The target is a bacterial nuclear transport factor 2 family protein.

Target sequence: MTEDEARSFAADWIEAWNSHDLDRIMTHYAEDLVLVSPIAAQLLNDPAGIVRGKDSLREYFQKGLNAFPQLRFDLIEVMRGLSSIVLYYKNQKGTKSGEFMELNPQRKITRVVANYSA

Starting nanobody, numbered sequentially like the target: DVQLQASGGGSVQAGGSLRLSCVASQNILSFHYMGWYRQVPGSQRERVALILKLIIDYAGSVEGRFTISRDNAKNSIYLQMNNLKPEDSAVYYCRAKGRNAYWGQGTQVTVSS

Here is the predicted structure of the unmutated complex.
């Protein structure tokens, strides 16, 4: 993935979330994705905080959008790996997130590890 | 006002193919995405395939059998449906989403076993 492709992917991801359009958000994810997040642990009342598969992810994201109707992200930086990226962004309350994403050759997210500032 | 004209539905036997077309009344590059949804009576419309600038996304039940494509010069998207199954029978709707969402009138697909 080139630098321009990584920035375009990140911009589309941010715009999808800021539109609160769940169909658009879900286009970024593979059918067999795995997400791990402290927010998932809280919202799903499951200390492992693991979400597997696109259907479960959609339900989790819907709960997030319902819980945070003012949710809005501002991109700070995109960092590239070989087949992965890290999105560094802040939310509407100033909380910063570092989100690791593995991508397949079709540029669908296969794994997410979400990290948040204090 | 955006108008979407869907066509290409019909009746086929299982294993057959159909090709749906959707023509938009404006430049389709102005939308965030376009795509196809389908609905059987008594159910909500379900996503079949979406096409964005850099991403194509399919419902798992149709992946490998259906192909969405775009012709920017004709302001059109298409859905090639191969190896059709009776469970693919539905009214198929074209959707375009920018600032607002727009729907076509739908085209019936009927697959007999």
């Amino acid at each position: 993935m080139t630098e321009d492709e990584a920035r375009s992917f990140a911009a589309d991801w941010i715009e999808a979330w800021n539109s609160h359009d769940l169909d658009r958000i879900m286009t970024h994810y593979a059918e067999d994705l795995v997400l791990v997040s402290p927010i998932a642990a809280q919202l799903l009342n499951d200390p492992a905080g693991i979400v597997r598969g696109k259907d479960s992810l959609r339900e989790y994201f819907q709960k997030g959008l319902n819980a945070f109707p003012q949710l809005r992200f501002d991109l700070i930086e995109v960092m590239r790996g070989l087949s992965s990226i890290v999105l560094y962004y802040k939310n509407q309350k100033g909380t910063k997130s570092g989100e690791f994403m593995e991508l397949n050759p079709q540029r669908k997210i296969t794994r997410v590890v979400a990290n948040y500032s204090a | 006002d955006v108008q979407l004209q869907a066509s290409g539905g019909g009746s086929v036997q299982a294993g057959g193919s159909l090709r749906l077309s959707c023509v938009a009344s404006q430049n389709i590059l102005s939308f965030h995405y376009m795509g196809w949804y389908r609905q059987v009576p008594g159910s909500q419309r379900e996503r079949v395939a979406l096409i964005l600038k850099l991403i194509i996304d399919y419902a798992g039940s149709v992946e490998g059998r259906f192909t969405i494509s775009r012709d920017n010069a004709k302001n059109s998207i298409y859905l090639q449906m191969n190896n059709l199954k009776p469970e693919d029978s539905a009214v198929y709707y074209c959707r375009a989403k920018g600032r607002n969402a727009y729907w076509g009138q739908g085209t019936q697909v009927t697959v007999s076993s």

All structures and binding effects described here are computed, and none has been measured.

## Step 1: Position 32

The first mutation is H to W at position 32, in the binder's CDR1, where histidine hydrogen-bonds to and rests against the target's R24. With tryptophan, the predicted complex appears more stable than the starting one.

W32 gives up the hydrogen bond but lies against both S19 and R24, and the binder's K97 gains a salt bridge to the target's D21. The broader ring probably covers this helical surface better. This design becomes the template for further mutations.

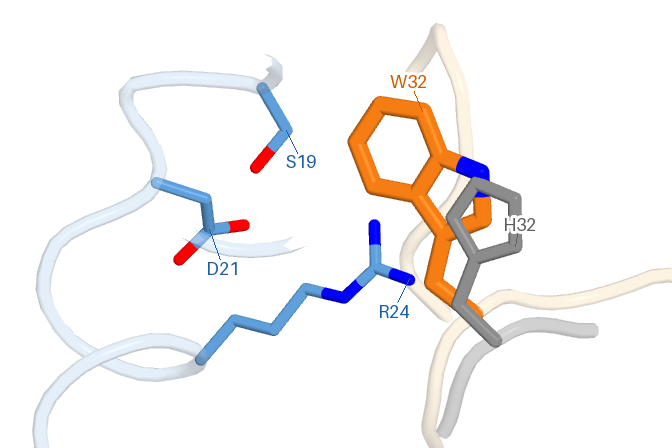
H to W at position 32, with the old side chain gray, the new one orange, and the target's S19, D21 and R24 blue. These views use one predicted model apiece and draw its polar contacts as dashes; the description keeps to bonds found in a majority of the models.

## Step 2: Position 95

Next comes R to L at position 95, in CDR3, where arginine forms a salt bridge with the target's D23. The mutation is predicted to strengthen binding.

L95 makes no lasting contact with the target, so the contacts do not explain the gain. One possibility is that the salt bridge does not repay the cost of drawing arginine away from water. L95 joins W32 in the template.

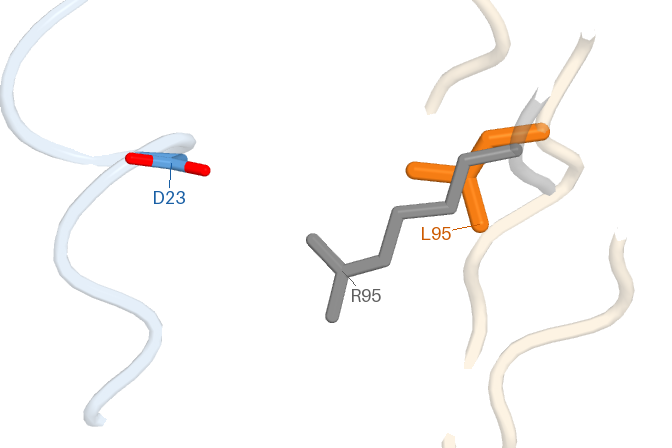
R to L at position 95, beside the target's D23.

## Step 3: Position 32

W to H at position 32 restores the original residue in place of the ring that covers the target's S19 and R24. In the model, this seems to hurt binding.

H32 regains its hydrogen bond to R24 but leaves S19, while the binder's I55 picks up the target's F9. As in step 1, coverage seems to matter more than the hydrogen bond. W32 stays.

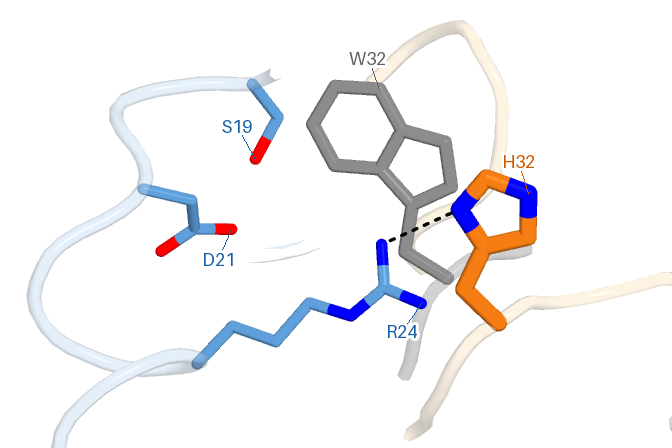
W to H at position 32, near the target's S19, D21 and R24.

## Step 4: Positions 52 and 56

Two CDR2 mutations come together: L to Y at position 52 and I to Q at position 56. L52 sits against the target's T27, and the backbone of I56 hydrogen-bonds to the target's K108. Carrying both, the modelled complex appears less stable than the template.

Y52 spreads over R24, T27 and H28, Q56 keeps the backbone bond, and the binder's K53 gains a salt bridge to the target's D12. However, the binder's L54 and I55 lose the target's S8 and H28, respectively. The loop may be pushed into a poorer fit, though neither mutation can be singled out. Both are dropped.

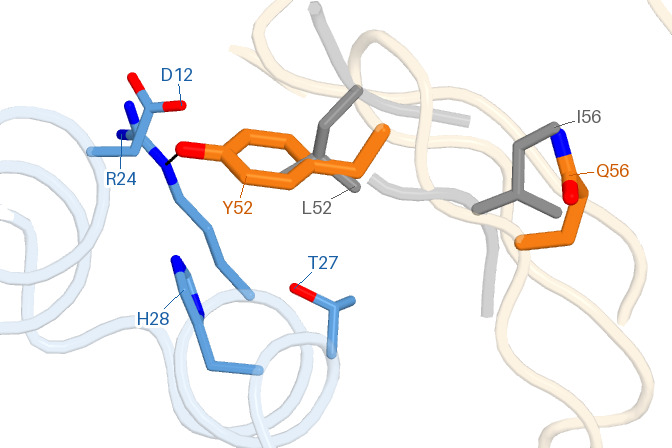
L to Y at position 52 and I to Q at position 56, with the target's D12, R24, T27 and H28.

## Step 5: Position 33

Y to L at position 33, in CDR1, replaces a tyrosine that hydrogen-bonds to the target's D21 and nestles against D21 and R24. Predicted binding weakens sharply.

The variant has no reliable placement on the target. Leucine offers neither a hydroxyl for the aspartate nor a flat ring for the arginine, and either loss could matter. Y33 is kept.

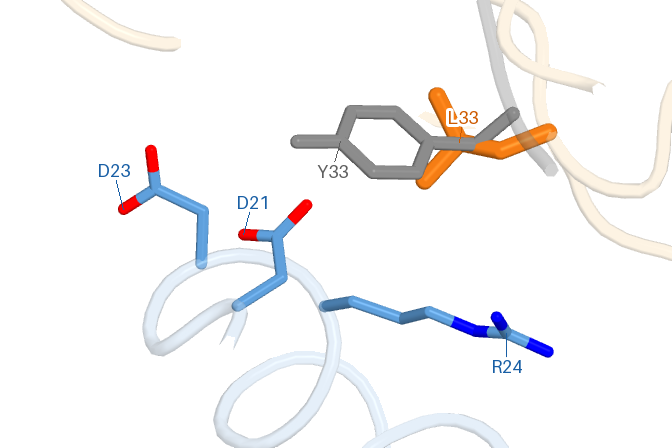
Y to L at position 33, near the target's D21, D23 and R24.

## Step 6: Positions 33 and 52

This step pairs Y to D at position 33 with L to I at position 52, changing the residues that touch the target's D21 and R24, and its T27, respectively. The pair seems to hurt predicted binding badly.

No dependable binding arrangement emerges. Aspartate would bring negative charge near the target's D21 and D23, a plausible source of repulsion, but isoleucine may also contribute. The template is unchanged.

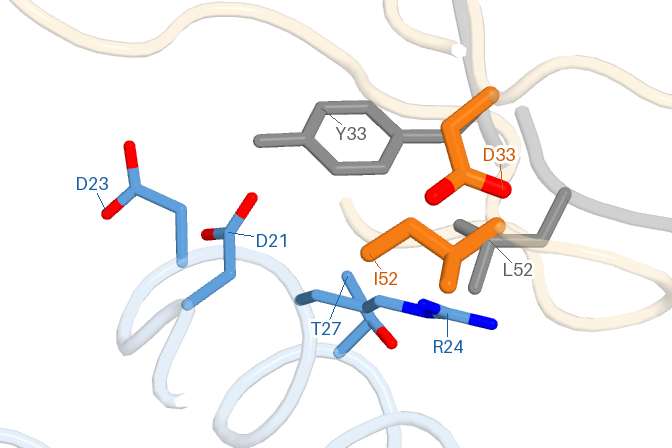
Y to D at position 33 and L to I at position 52, overlaid on the template's pose with the target's D21, D23, R24 and T27.

## Step 7: Positions 32 and 54

W to H at position 32 now accompanies L to I at position 54, in CDR2. W32 covers the target's S19 and R24, while L54 touches its S8. The computed complex appears less stable than the template.

H32 again trades S19 for a hydrogen bond to R24. I54 keeps S8 and adds F9, which the binder's I55 also reaches. Since histidine alone is unfavorable in step 3, it could account for this result, leaving the effect of I54 uncertain. Neither is retained.

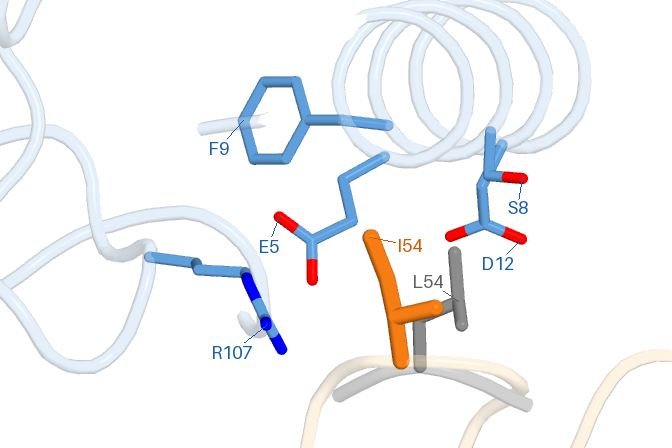
L to I at position 54, with the target's S8, F9 and D12 among the residues shown.

## Step 8: Position 55

I to L at position 55 moves a branch in the CDR2 side chain that leans on the target's T27 and H28. The mutation is expected to leave binding about as it is.

L55 keeps H28 and exchanges T27 for R107 and K108 on a target strand. The binder's R47 also no longer sits near the similarly charged K54 of the target. One set of contacts apparently substitutes for another, and the template keeps I55.

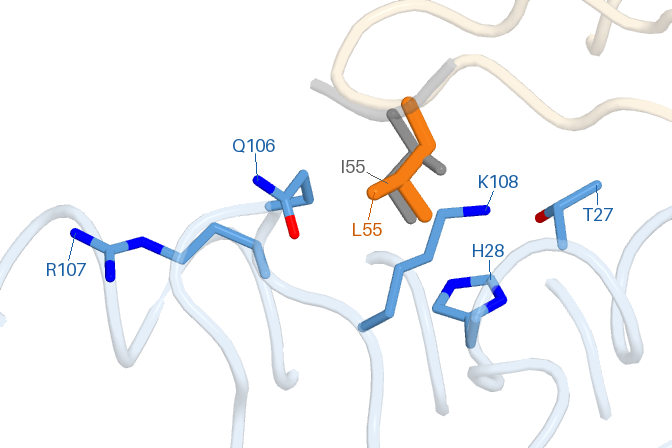
I to L at position 55, among the target's T27, H28, R107 and K108.

## Step 9: Position 57

D to I at position 57 changes a CDR2 aspartate that touches the target's T27 and forms salt bridges with its K54 and K108. In the prediction, this seems to hurt binding severely.

The model cannot place the variant with confidence. Isoleucine has no charge to offer the two lysines, which probably removes an anchor of the interface. D57 stays.

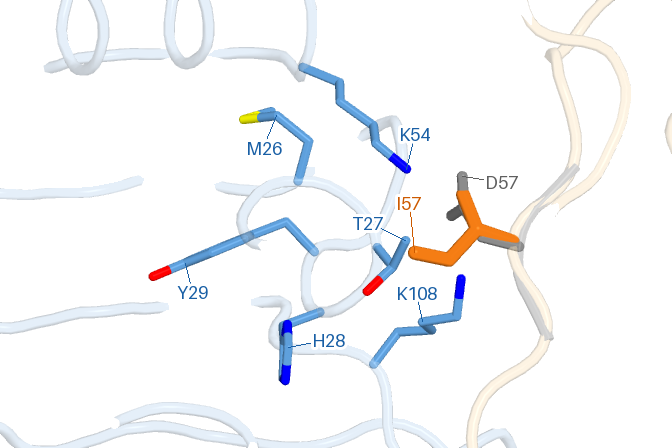
D to I at position 57, overlaid on the template's pose near the target's T27, K54 and K108.

## Step 10: Position 52

L to Q at position 52 puts a polar amide where leucine meets the target's T27. Carrying it, the predicted complex appears far less stable than the template.

Q52 forms a hydrogen bond to T27 in place of the leucine's packing. That bond may not compensate for the water the amide must shed, though the contacts alone do not explain so large a drop. The mutation is discarded.

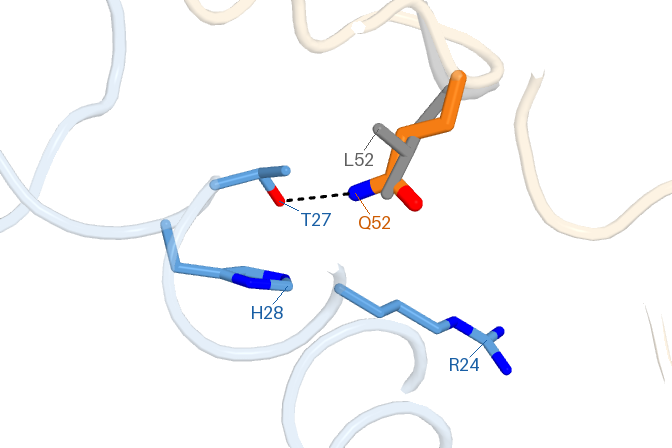
L to Q at position 52, beside the target's R24, T27 and H28.

## Step 11: Positions 33 and 56

Y to Q at position 33 is combined with I to R at position 56. Y33 engages the target's D21 and R24, and the I56 backbone bonds to its K108. Together, the mutations greatly weaken computed binding.

The binder's position becomes uncertain. Glutamine can donate a hydrogen bond but lacks tyrosine's ring and reach, while arginine adds positive charge near K108. Either could be responsible, and both are set aside.

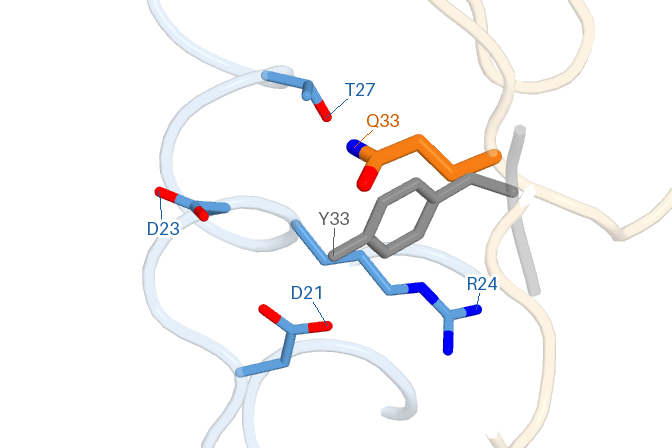
Y to Q at position 33, with the target's D21, D23, R24 and T27.

## Step 12: Positions 50 and 52

The mutations are L to I at position 50 and L to I at position 52, both in CDR2. L50 rests on the target's D23 and T27, and L52 on T27. This pair seems very damaging to predicted binding.

No convincing docked structure results. Isoleucine is about as hydrophobic as leucine but branches closer to the backbone, so shape against the target helix is the likely issue. The two effects cannot be separated, and both leucines stay.

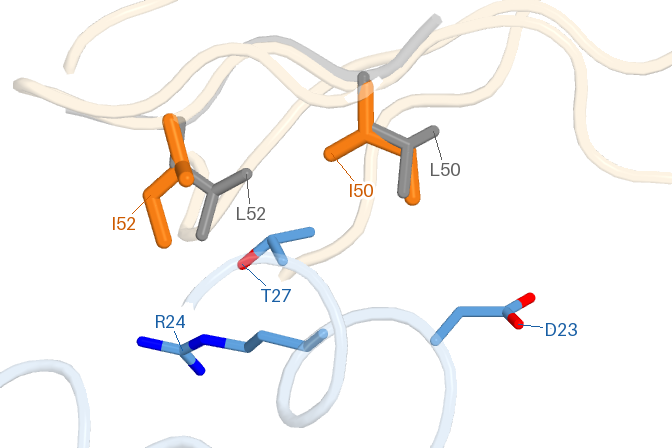
L to I at positions 50 and 52, near the target's D23, R24 and T27.

## Step 13: Position 33

Y to R at position 33 places a positive charge where tyrosine meets the target's D21 and R24. The modelled complex appears much less stable than the template.

The variant finds no well-defined pose. Arginine could in principle pair with D21, but it would also lie near R24. Together with the leucine result, this suggests that the site favors tyrosine's combination of ring and hydroxyl. Y33 remains.

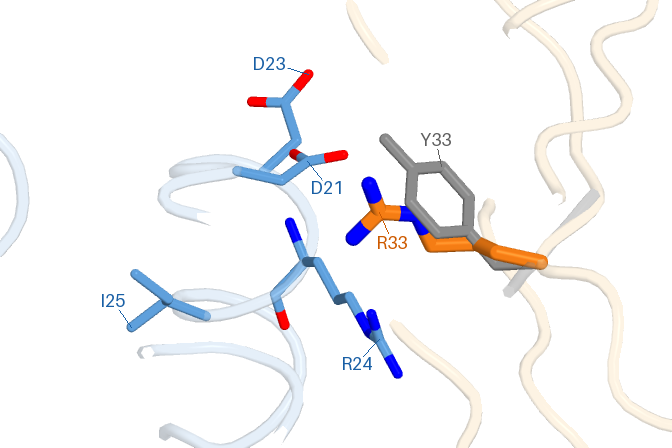
Y to R at position 33, overlaid on the template's pose with the target's D21, D23 and R24.

## Step 14: Positions 52 and 57

L to Y at position 52 comes with D to H at position 57. Both original residues touch the target's T27, and D57 also pairs with its K54 and K108. Binding is predicted to weaken substantially.

The model gives no trustworthy arrangement. Losing the negative charge is a likely cause, as in step 9, although the bulk of Y52 may add to it. Neither mutation goes forward.

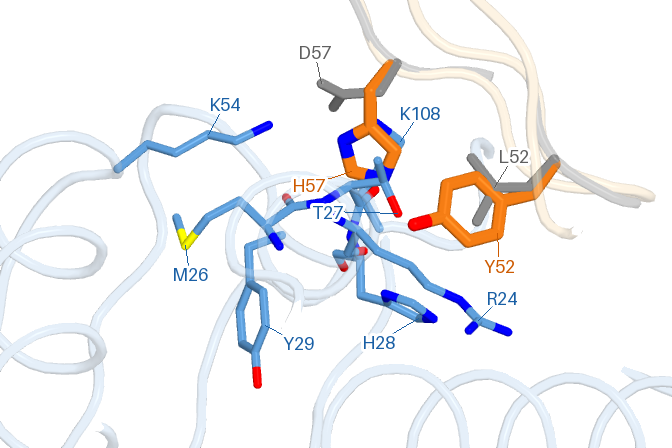
L to Y at position 52 and D to H at position 57, overlaid on the template's pose near the target's T27, H28, K54 and K108.

## Step 15: Positions 52 and 55

This step combines L to G at position 52 with I to L at position 55. Both original side chains touch the target's T27, and I55 also meets H28. In the model, the pair seems to help binding.

G52 has no persistent target contact, L55 lies against H28 and R107, and the binder's L54 gains the target's D12. Because L55 alone is neutral in step 8, the gain points to glycine or to the combination. Removing a side chain may give CDR2 room and flexibility to settle. Both mutations enter the template.

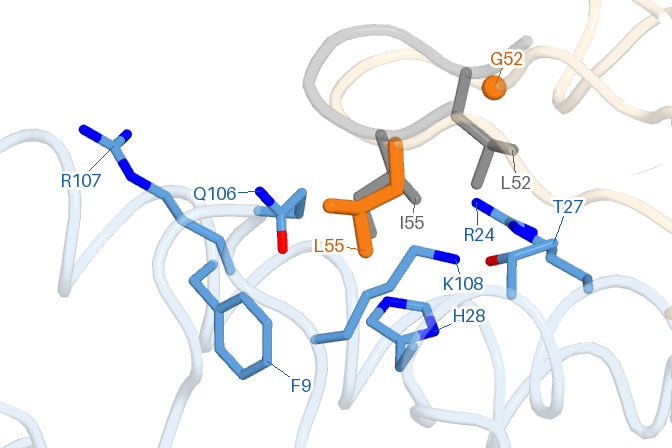
L to G at position 52 and I to L at position 55, with the target's T27, H28 and R107 among the residues shown.

## Step 16: Position 32

W to Q at position 32 substitutes an amide for the ring lying on the target's S19 and R24. With it, the computed complex appears less stable than the template.

Like histidine, Q32 hydrogen-bonds to R24 and rests against it but misses S19. This supports the inference that broad coverage is what counts here. W32 is kept.

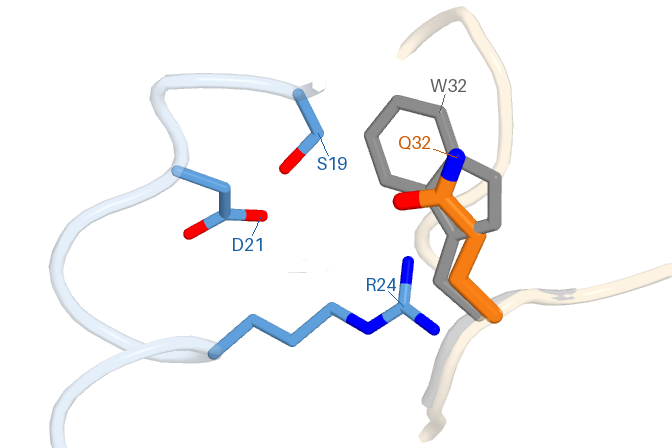
W to Q at position 32, near the target's S19, D21 and R24.

## Step 17: Position 58

Y to W at position 58 enlarges a CDR2 residue that only grazes the target's E31. The mutation weakens predicted binding.

W58 makes no sustained target contact. The binder's L55 gains the target's K108, but its L50 loses D23, so the larger ring may disturb its neighbors without adding anything itself. The template keeps Y58.

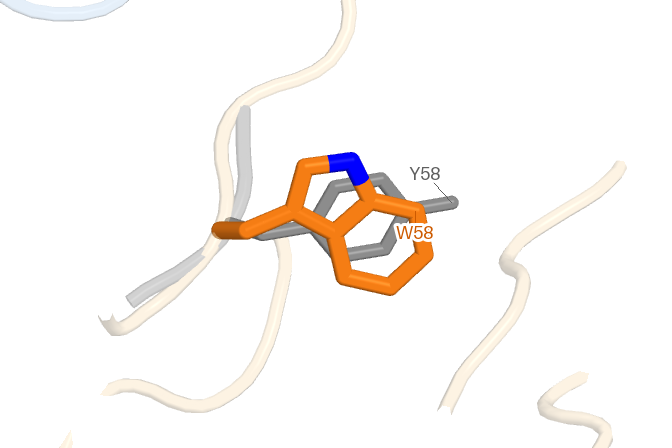
Y to W at position 58, with no target residue close enough to be drawn.

## The resulting design

The best design is the template from step 15, carrying W32, G52, L55 and L95. It has a confidently modelled interface and is predicted to bind far better than the starting nanobody.

Final sequence: DVQLQASGGGSVQAGGSLRLSCVASQNILSFWYMGWYRQVPGSQRERVALIGKLLIDYAGSVEGRFTISRDNAKNSIYLQMNNLKPEDSAVYYCLAKGRNAYWGQGTQVTVSS

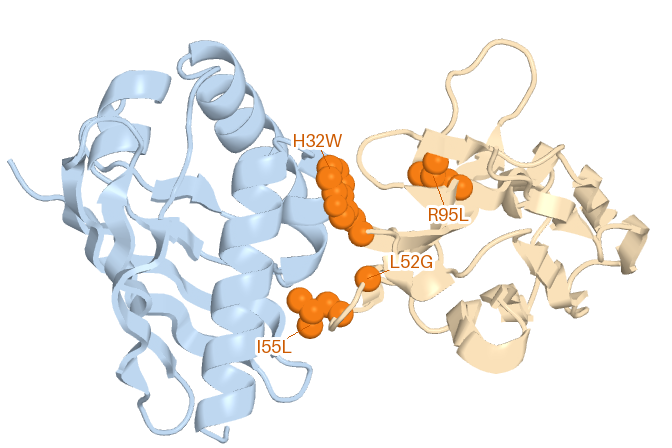
The whole final complex, with the target pale blue, the binder pale orange, and side chains that differ from the start as orange spheres.

## What this target wants

The predictions favor two aromatic residues in CDR1: tryptophan at 32 to cover the target's S19 and R24, and tyrosine at 33 to meet R24 and hydrogen-bond to D21. In CDR2, they favor aspartate at 57, between the target's K54 and K108. Y33 and D57 look like anchors, since every variant replacing either loses a dependable pose.

Around these, the favored CDR2 has glycine at 52 and leucines at 50, 54 and 55, which touch the target's D23 and T27, S8 and D12, and H28 and R107, respectively. The I56 backbone bonds to K108. The binder's Y37, K53 and K97 add polar contacts with D23, E15 and D21, though their importance is untested. At 95, leucine is preferred to arginine.

The predictions argue against smaller polar residues at 32, glutamine at 52 and tryptophan at 58, and, less certainly, against isoleucine at 50 and 52 together. On this surface, an extra hydrogen bond or salt bridge does not by itself improve predicted binding, and the fit of the surrounding residues appears to matter as much.